# Nanobody substitutions against a DUF1499 domain-containing protein

The target is a DUF1499 domain-containing protein from Crateriforma.

Target sequence: MLDNWIKGLTQNYARYDAESKDHDLRPVAMALSVDAMRQRLESWTQLQSHWSVIGHEGRDGRCHLHLTRKTQLFGFVDDINVEIVPDANGCLVHAESQSRVGKGDFGQNKRNLKELRHGIMG

Starting nanobody, numbered sequentially along the chain: QVQLQESGGGLVQAGSSLRLACAATGSIFIPAVMGWYRQAPGKQRGMVAIIIIGGSTIYADSVKGRFTISRDNAKNTVYLQMNSLKPEDTATYYCHAALSLFGLSGGNPYQYWGQGTQVTVSS

The two are predicted to dock like this:
Amino acid sequence: MLDNWIKGLTQNYARYDAESKDHDLRPVAMALSVDAMRQRLESWTQLQSHWSVIGHEGRDGRCHLHLTRKTQLFGFVDDINVEIVPDANGCLVHAESQSRVGKGDFGQNKRNLKELRHGIMG
Amino acid sequence: QVQLQESGGGLVQAGSSLRLACAATGSIFIPAVMGWYRQAPGKQRGMVAIIIIGGSTIYADSVKGRFTISRDNAKNTVYLQMNSLKPEDTATYYCHAALSLFGLSGGNPYQYWGQGTQVTVSS
């Protein structure tokens, strides 16, 4: 039931999904350690004028990284939550993007995740 | 680390209302997910209501129309307004928070539970 509800969150939410028809919206495998990947994303984020790092927390070899993206004109905030998980040859990066104000995102959360992918891939 | 503190439980008569509150402290993160679960003696813990940061909600069928979940993101607090209480609502109510929707799946370490608050509804 919860999984169906999550899949139905289409107007103000997007996530990487291994079964996505859009390959740019799939989890990303990287040949980097969890901590190296986190550092890359934090550094990349600091170079993005509309993005900010809120913080990170590591546990059990995994890392949760919380980023935000703001629009310049109205200051609407999207929350980008990144889960970096150890994988056989490095790490696997999962992410979701969620609008704080829920009147439809016009695809912005998907665009946030595609932009994040450039940060992941380098 | 996120710490959750529930309040608002108690003993009430059927038909009464209660409001539960749960504050998340000890972290700068705004949890992507907050919610309420309940467990009666001899039963498994079950979802009551969940709310995400953008305001979308889901309710257990047994509480739809009677319970309302809300959250105040500035205070990192989730509320459960419980109206028209029935004896079958008697349970320990647990606050839940997750840093992402990935935290709703088993095994994700970034989810947190409160200690629970007792709600007892007498006939």
């Amino acid at each position: 039931m919860l999984d169906n509800w999550i899949k139905g969150l289409t107007q103000n939410y997007a996530r990487y999904d291994a079964e996505s028809k859009d390959h740019d919206l799939r989890p990303v495998a990287m040949a980097l350690s969890v901590d190296a990947m986190r550092q890359r994303l934090e550094s990349w984020t600091q170079l993005q004028s509309h993005w900010s790092v809120i913080g990170h927390e590591g546990r059990d070899g995994r890392c949760h990284l919380h980023l935000t993206r703001k629009t310049q004109l109205f200051g609407f905030v999207d929350d980008i939550n990144v889960e970096i998980v150890p994988d056989a040859n490095g790490c696997l990066v999962h992410a979701e993007s969620q609008s704080r104000v829920g009147k439809g995102d016009f695809g912005q959360n998907k665009r946030n995740l595609k932009e994040l992918r450039h940060g992941i891939m380098g | 680390q996120v710490q959750l503190q529930e309040s608002g439980g108690g003993l009430v008569q059927a038909g009464s209302s209660l409001r539960l509150a749960c504050a998340a402290t000890g972290s700068i993160f705004i949890p992507a997910v907050m919610g309420w679960y309940r467990q009666a003696p001899g039963k498994q813990r079950g979802m009551v209501a969940i709310i995400i940061i953008g305001g979308s909600t889901i309710y257990a069928d047994s509480v739809k129309g009677r319970f309302t979940i809300s959250r105040d993101n500035a205070k990192n607090t989730v509320y459960l307004q419980m109206n028209s209480l029935k004896p079958e609502d008697t349970a320990t109510y647990y606050c839940h928070a997750a840093l992402s929707l990935f935290g709703l799946s088993g095994g994700n370490p970034y989810q947190y539970w409160g200690q629970g608050t007792q709600v007892t509804v007498s006939s």

Every structure and binding outcome described here is a computational prediction, not a measurement.

## 1. F102L

The predicted outcome of F102L, in CDR3, is a gain in binding. Like phenylalanine, leucine lies against the target's strand residues R15, E83, H94, A95 and E96. The neighboring binder residue L101 gains a backbone hydrogen bond to R15, though it stops packing against E96. A smaller nonpolar side chain may let the loop settle more comfortably. This mutant becomes the best design so far.

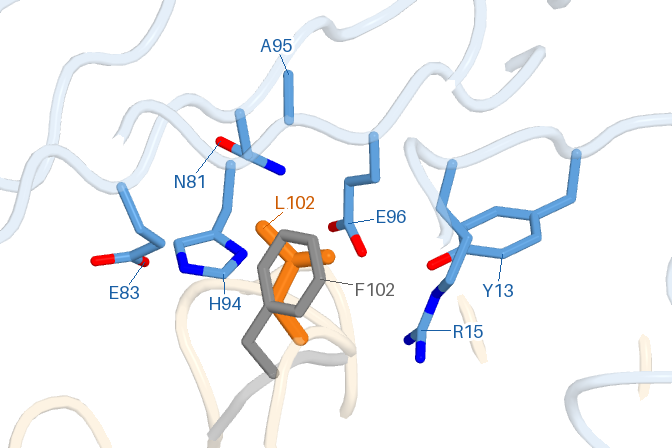
F102L near target R15, E83, H94 and E96, with the old side chain gray, the new one orange and target residues blue. Each close-up shows one of several predicted models, with close polar atoms joined by dashes; some don't hold up in repeat predictions, and the text doesn't count them.

## 2. T57I and L102S

Together, T57I and L102S are predicted to be strongly unfavorable. In CDR2, T57 makes a backbone hydrogen bond to target W5, whereas isoleucine only grazes target L9. Serine at 102 trades leucine's packing for hydrogen bonds to target Y13 and E96. The nanobody also changes position, and its I52 loses contact with target W5 and Q98. Either substitution could be responsible, and neither is kept.

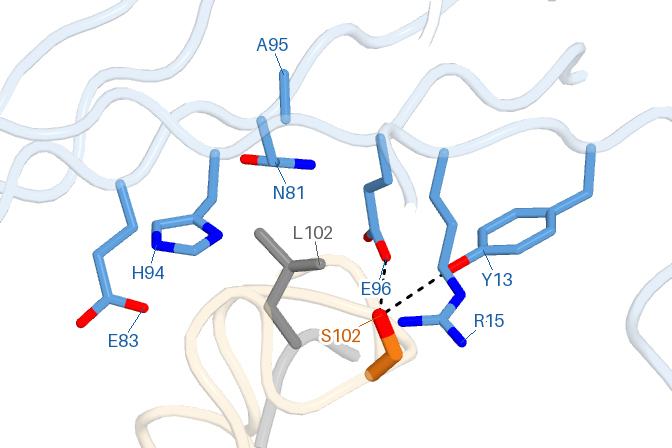
L102S near target Y13, R15, E83 and E96.

## 3. A32V

The predicted affinity conferred by A32V falls far below that of the best design so far. Alanine in this CDR1 position lightly brushes target N81, E96 and Q98, and valine adds no firm contact. Elsewhere, the hydrogen bonds from binder S100 to target E83 and from binder L101 to target R15 disappear. The branched side chain may disturb the neighboring loops. Alanine stays.

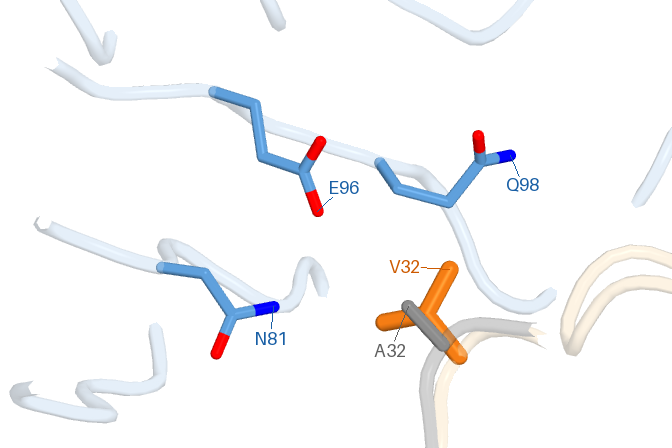
A32V beside target N81, E96 and Q98.

## 4. L102Y

Checked in silico, L102Y looks like a large downgrade. Tyrosine still lies against target R15 and H94 and makes a backbone hydrogen bond to E96, but it gives up packing with E83, A95 and E96. Since phenylalanine reaches all of these, the added hydroxyl seems a likelier problem than the ring itself. Leucine is retained.

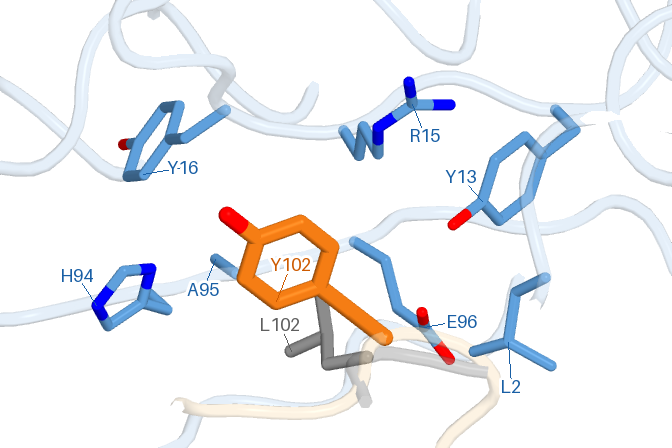
L102Y near target R15, H94, A95 and E96.

## 5. L102S

When L102S is modeled alone, the complex is destabilized. Serine has a backbone hydrogen bond to target E96 but is apparently too short and polar to replace leucine's packing. Binder L99 also loses its backbone hydrogen bond to target N81. The loss is smaller than in mutant 2, suggesting that T57I adds harm there. Serine is not adopted.

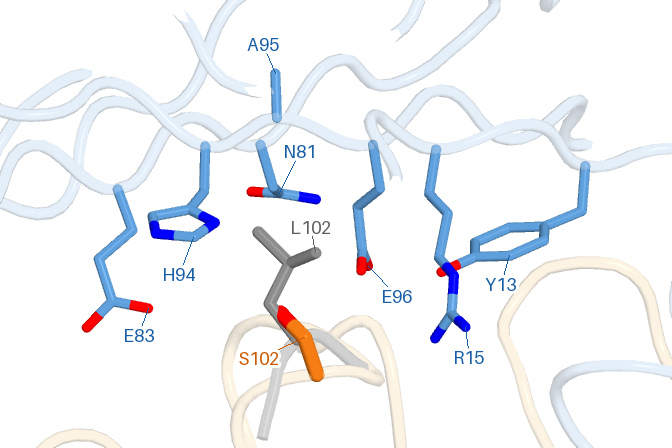
L102S alone, near target R15, E83, H94 and E96.

## 6. Y110N and Y112N

For Y110N with Y112N, both in CDR3, the computed verdict is much worse. Y110 rests against target E57, R59, H64 and E83 and hydrogen-bonds to the backbone of E57, R59 and R62. Asparagine offers only a hydrogen bond to E83. At 112, packing and hydrogen bonding with R59 give way to no lasting contact. Lost aromatic surface probably explains the result, although the two positions cannot be separated. Both tyrosines stay.

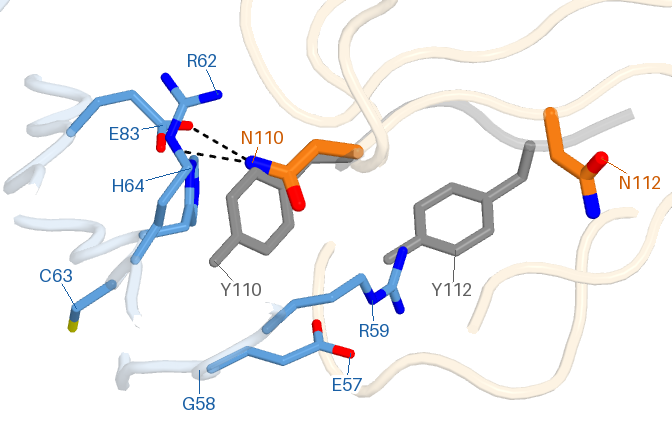
Y110N and Y112N near target E57, R59, R62, H64 and E83.

## 7. G54A and Y112L

The expected outcome of G54A with Y112L is a loss of binding. In CDR2, alanine skims the target around Q98, S99 and R100 much as glycine does. Leucine at 112 preserves neither the packing nor the hydrogen bond with target R59. That is the more visible change, but replacing glycine could also restrict the CDR2 backbone. The pair is dropped.

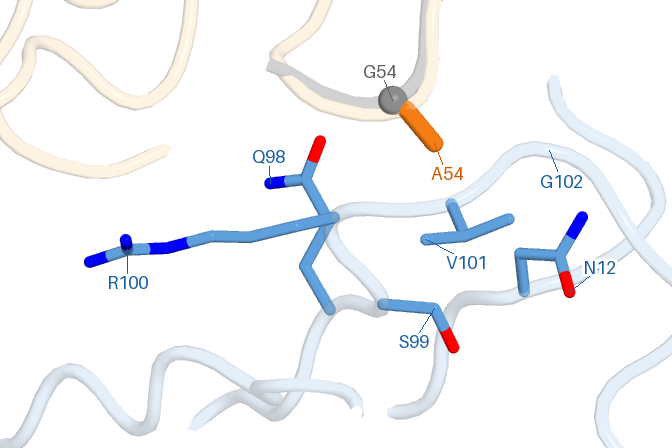
G54A near target N12, Q98, S99 and R100.

## 8. S100I

S100I, in CDR3, is predicted to be highly unfavorable. Serine sits against target N81 and hydrogen-bonds to E83. Isoleucine touches H64 and N81, but its side chain cannot form that bond. The nanobody moves on the target, and binder I52 loses its contacts with W5 and Q98. A small polar residue appears better suited beside the E83 carboxylate, so serine remains.

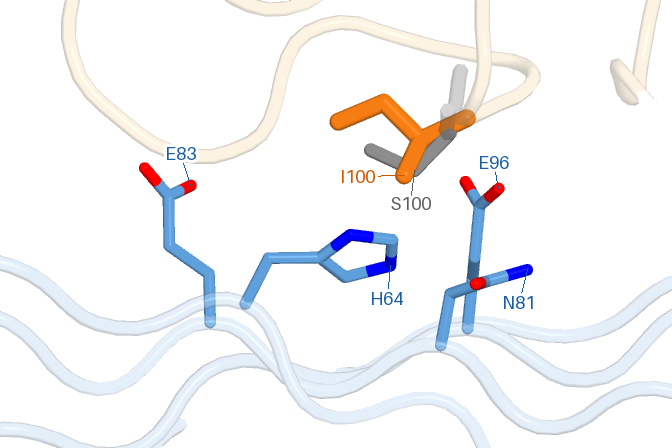
S100I among target H64, N81, E83 and E96.

## 9. I53L

The modeled affinity conferred by I53L about equals that of the best design so far. Both isomers at this CDR2 position contact target D79 and make a backbone hydrogen bond to Q98. Leucine exchanges packing with target R100 for packing with Q98, apparently an even trade. The substitution is not carried forward.

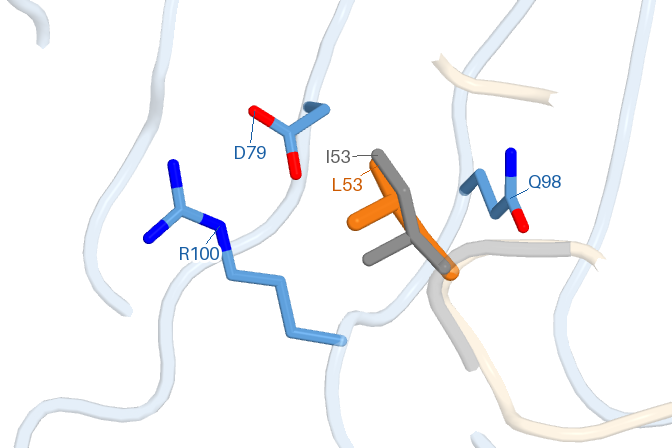
I53L near target D79, Q98 and R100.

## 10. G54W and L102Q

In silico, G54W with L102Q looks like a severe downgrade. No reliable binding arrangement emerges, so the new contacts cannot be read. Tryptophan adds great bulk where glycine lies close to the target's Q98–R100 segment, and glutamine puts a polar amide in place of well-packed leucine. Either might be disruptive, and both are discarded.

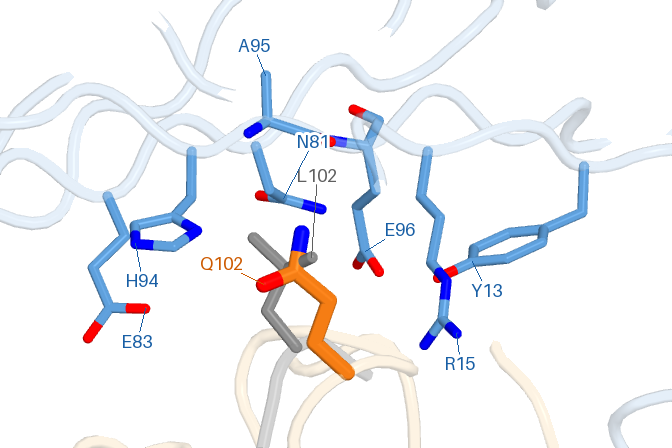
L102Q with target R15, E83, H94 and E96.

## 11. S56F

When S56F is modeled in CDR2, the stability of the complex is essentially unaffected. Serine only just reaches target W5 and L9, whereas phenylalanine packs against both. Binder L101 also gains contact with W5, while binder I58 loses target M1. Added hydrophobic contact need not improve a design, and serine stays.

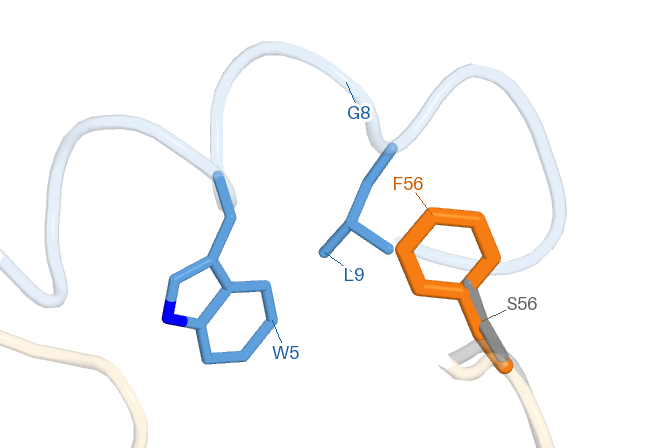
S56F near target W5, G8 and L9.

## 12. S56N

For S56N, the computed verdict is no real difference. Asparagine also settles against target W5 and L9, and binder I58 again loses M1. Binder G107 and Y110 gain hydrogen bonds to target R62 and H64, respectively, without apparent benefit. With small, aromatic and amide side chains faring alike, position 56 seems permissive. The best design so far is unchanged.

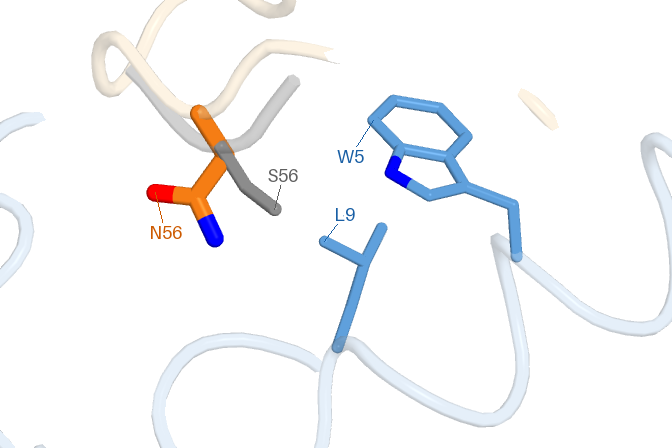
S56N beside target W5 and L9.

## 13. Y110F

The predicted outcome of Y110F is stronger binding. Removing the hydroxyl costs the hydrogen bonds to the target backbone, but the ring keeps its contacts with E57, R59 and H64 and adds packing with R62 and C63. It leaves target E83, which gains a hydrogen bond from binder N108. Ring packing appears more valuable here than the hydroxyl, which must shed water to enter the interface. Y110F joins F102L in the best design so far.

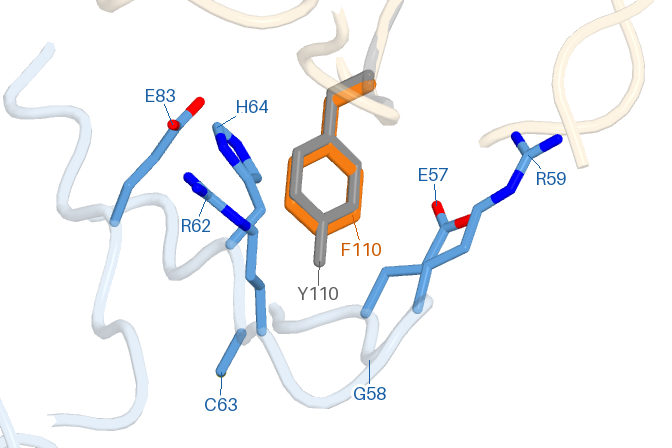
Y110F among target E57, R59, R62, C63, H64 and E83.

## 14. I58V

I58V, in CDR2, is predicted to have little effect. Valine is one carbon shorter than isoleucine but still rests against W5 in the target's N-terminal helix, which may be all this position requires. Binder I53 loses its backbone hydrogen bond to target Q98 at no evident cost. Isoleucine is kept.

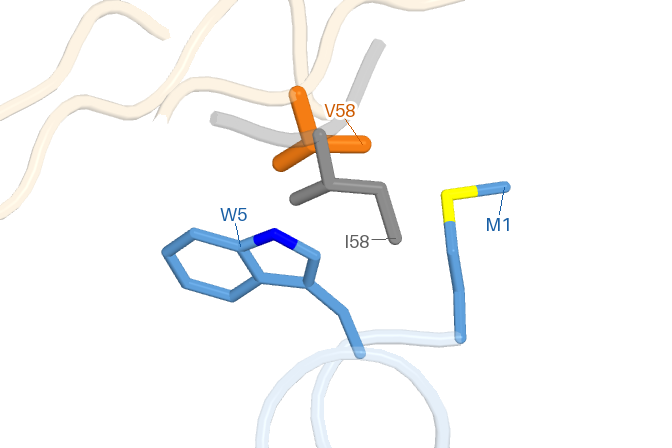
I58V near target M1 and W5.

## 15. N108R and F110Q

The expected affinity conferred by N108R with F110Q trails the best design so far by a wide margin. Arginine loses asparagine's hydrogen bond to target E83 and, despite its opposite charge, finds no stable partner. Glutamine retains only R59 from the ring's broad contact patch. The result echoes mutant 6, which also puts an amide at 110, but neither mutant isolates that substitution. Neither change is retained.

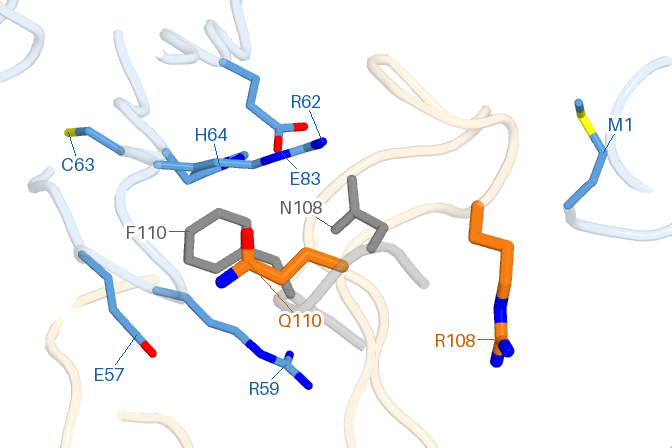
N108R and F110Q near target E57, R59, R62, H64 and E83.

## 16. F29L and S56N

Checked in silico, F29L with S56N looks like an upgrade. In CDR1, leucine keeps phenylalanine's contacts with target G55 and H56 but gives up E57, H64 and H66, and binder I30 now packs against H66. Asparagine at 56 firms up the contact with target L9. S56N alone is neutral in an earlier background, which points toward F29L, although the two may act together and the contacts do not clearly explain the gain. Both enter the best design so far.

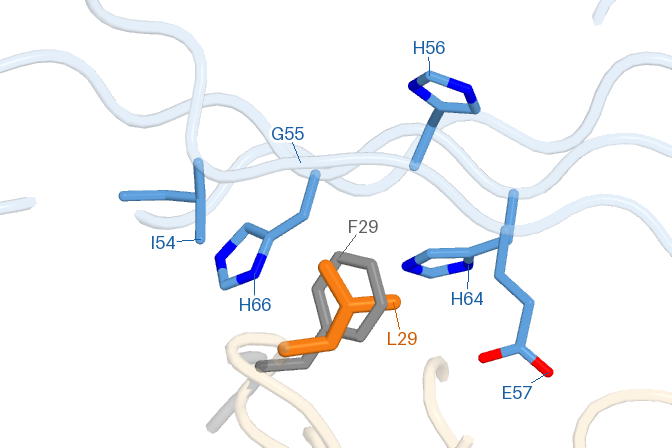
F29L near target G55, H56, E57, H64 and H66.

## 17. A32Y and I58V

When A32Y and I58V are modeled together, the complex is greatly destabilized. Unlike alanine, tyrosine packs against target D79 and Q98 and hydrogen-bonds to Q98. Valine keeps target W5 and exchanges M1 for L9. However, binder I30 loses target H66, and binder I52 loses W5 and Q98. Given the earlier neutral result for I58V and the poor one for A32V, crowding at position 32 is the likelier cause. The pair is not kept.

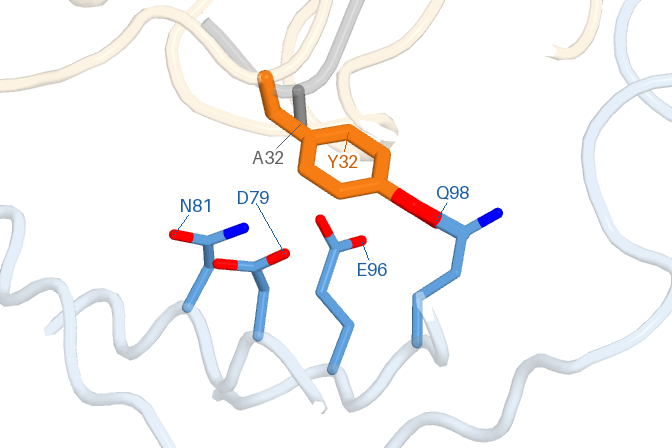
A32Y near target D79, N81, E96 and Q98.

## The resulting design

The best design overall is mutant 16, which carries F29L, S56N, F102L and Y110F. It is predicted to bind far better than the starting nanobody, and its interface is modeled with confidence.

Final sequence: QVQLQESGGGLVQAGSSLRLACAATGSILIPAVMGWYRQAPGKQRGMVAIIIIGGNTIYADSVKGRFTISRDNAKNTVYLQMNSLKPEDTATYYCHAALSLLGLSGGNPFQYWGQGTQVTVSS

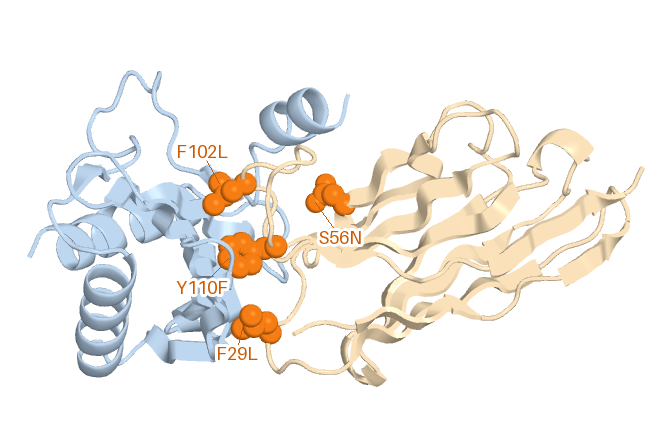
The whole final complex, with the target pale blue, the binder pale orange and side chains that differ from the start as orange spheres.

## What the target wants from a binder

The predictions favor an interface carried mainly by CDR3 on the target's strands. Binder position 102 does best with a medium-sized nonpolar side chain, leucine, against target R15, E83, H94, A95 and E96, while L101 beside it reaches target I6 and Y13. Position 110 favors a plain aromatic ring against the target's E57–R59 and R62–H64 segments. Position 100 favors a small hydrogen-bonding residue facing target E83. Binder N108, which also bonds to E83, and Y112, which lies against R59, seem worth preserving, though each is changed only as part of a pair.

In CDR2, the favored designs keep I52 against target W5, L9 and Q98, along with G54 and T57. Positions 53 and 58 accept similar aliphatic residues, and 56 tolerates varied chemistry. In CDR1, the predictions favor alanine at 32 and, at least alongside N56, leucine at 29.

They argue against enlarging position 32, placing isoleucine at 100, using serine or tyrosine at 102 and, less certainly, replacing the rings at 110 and 112 with nonaromatic side chains. A new contact is no assurance of better predicted binding, particularly when established contacts are lost elsewhere.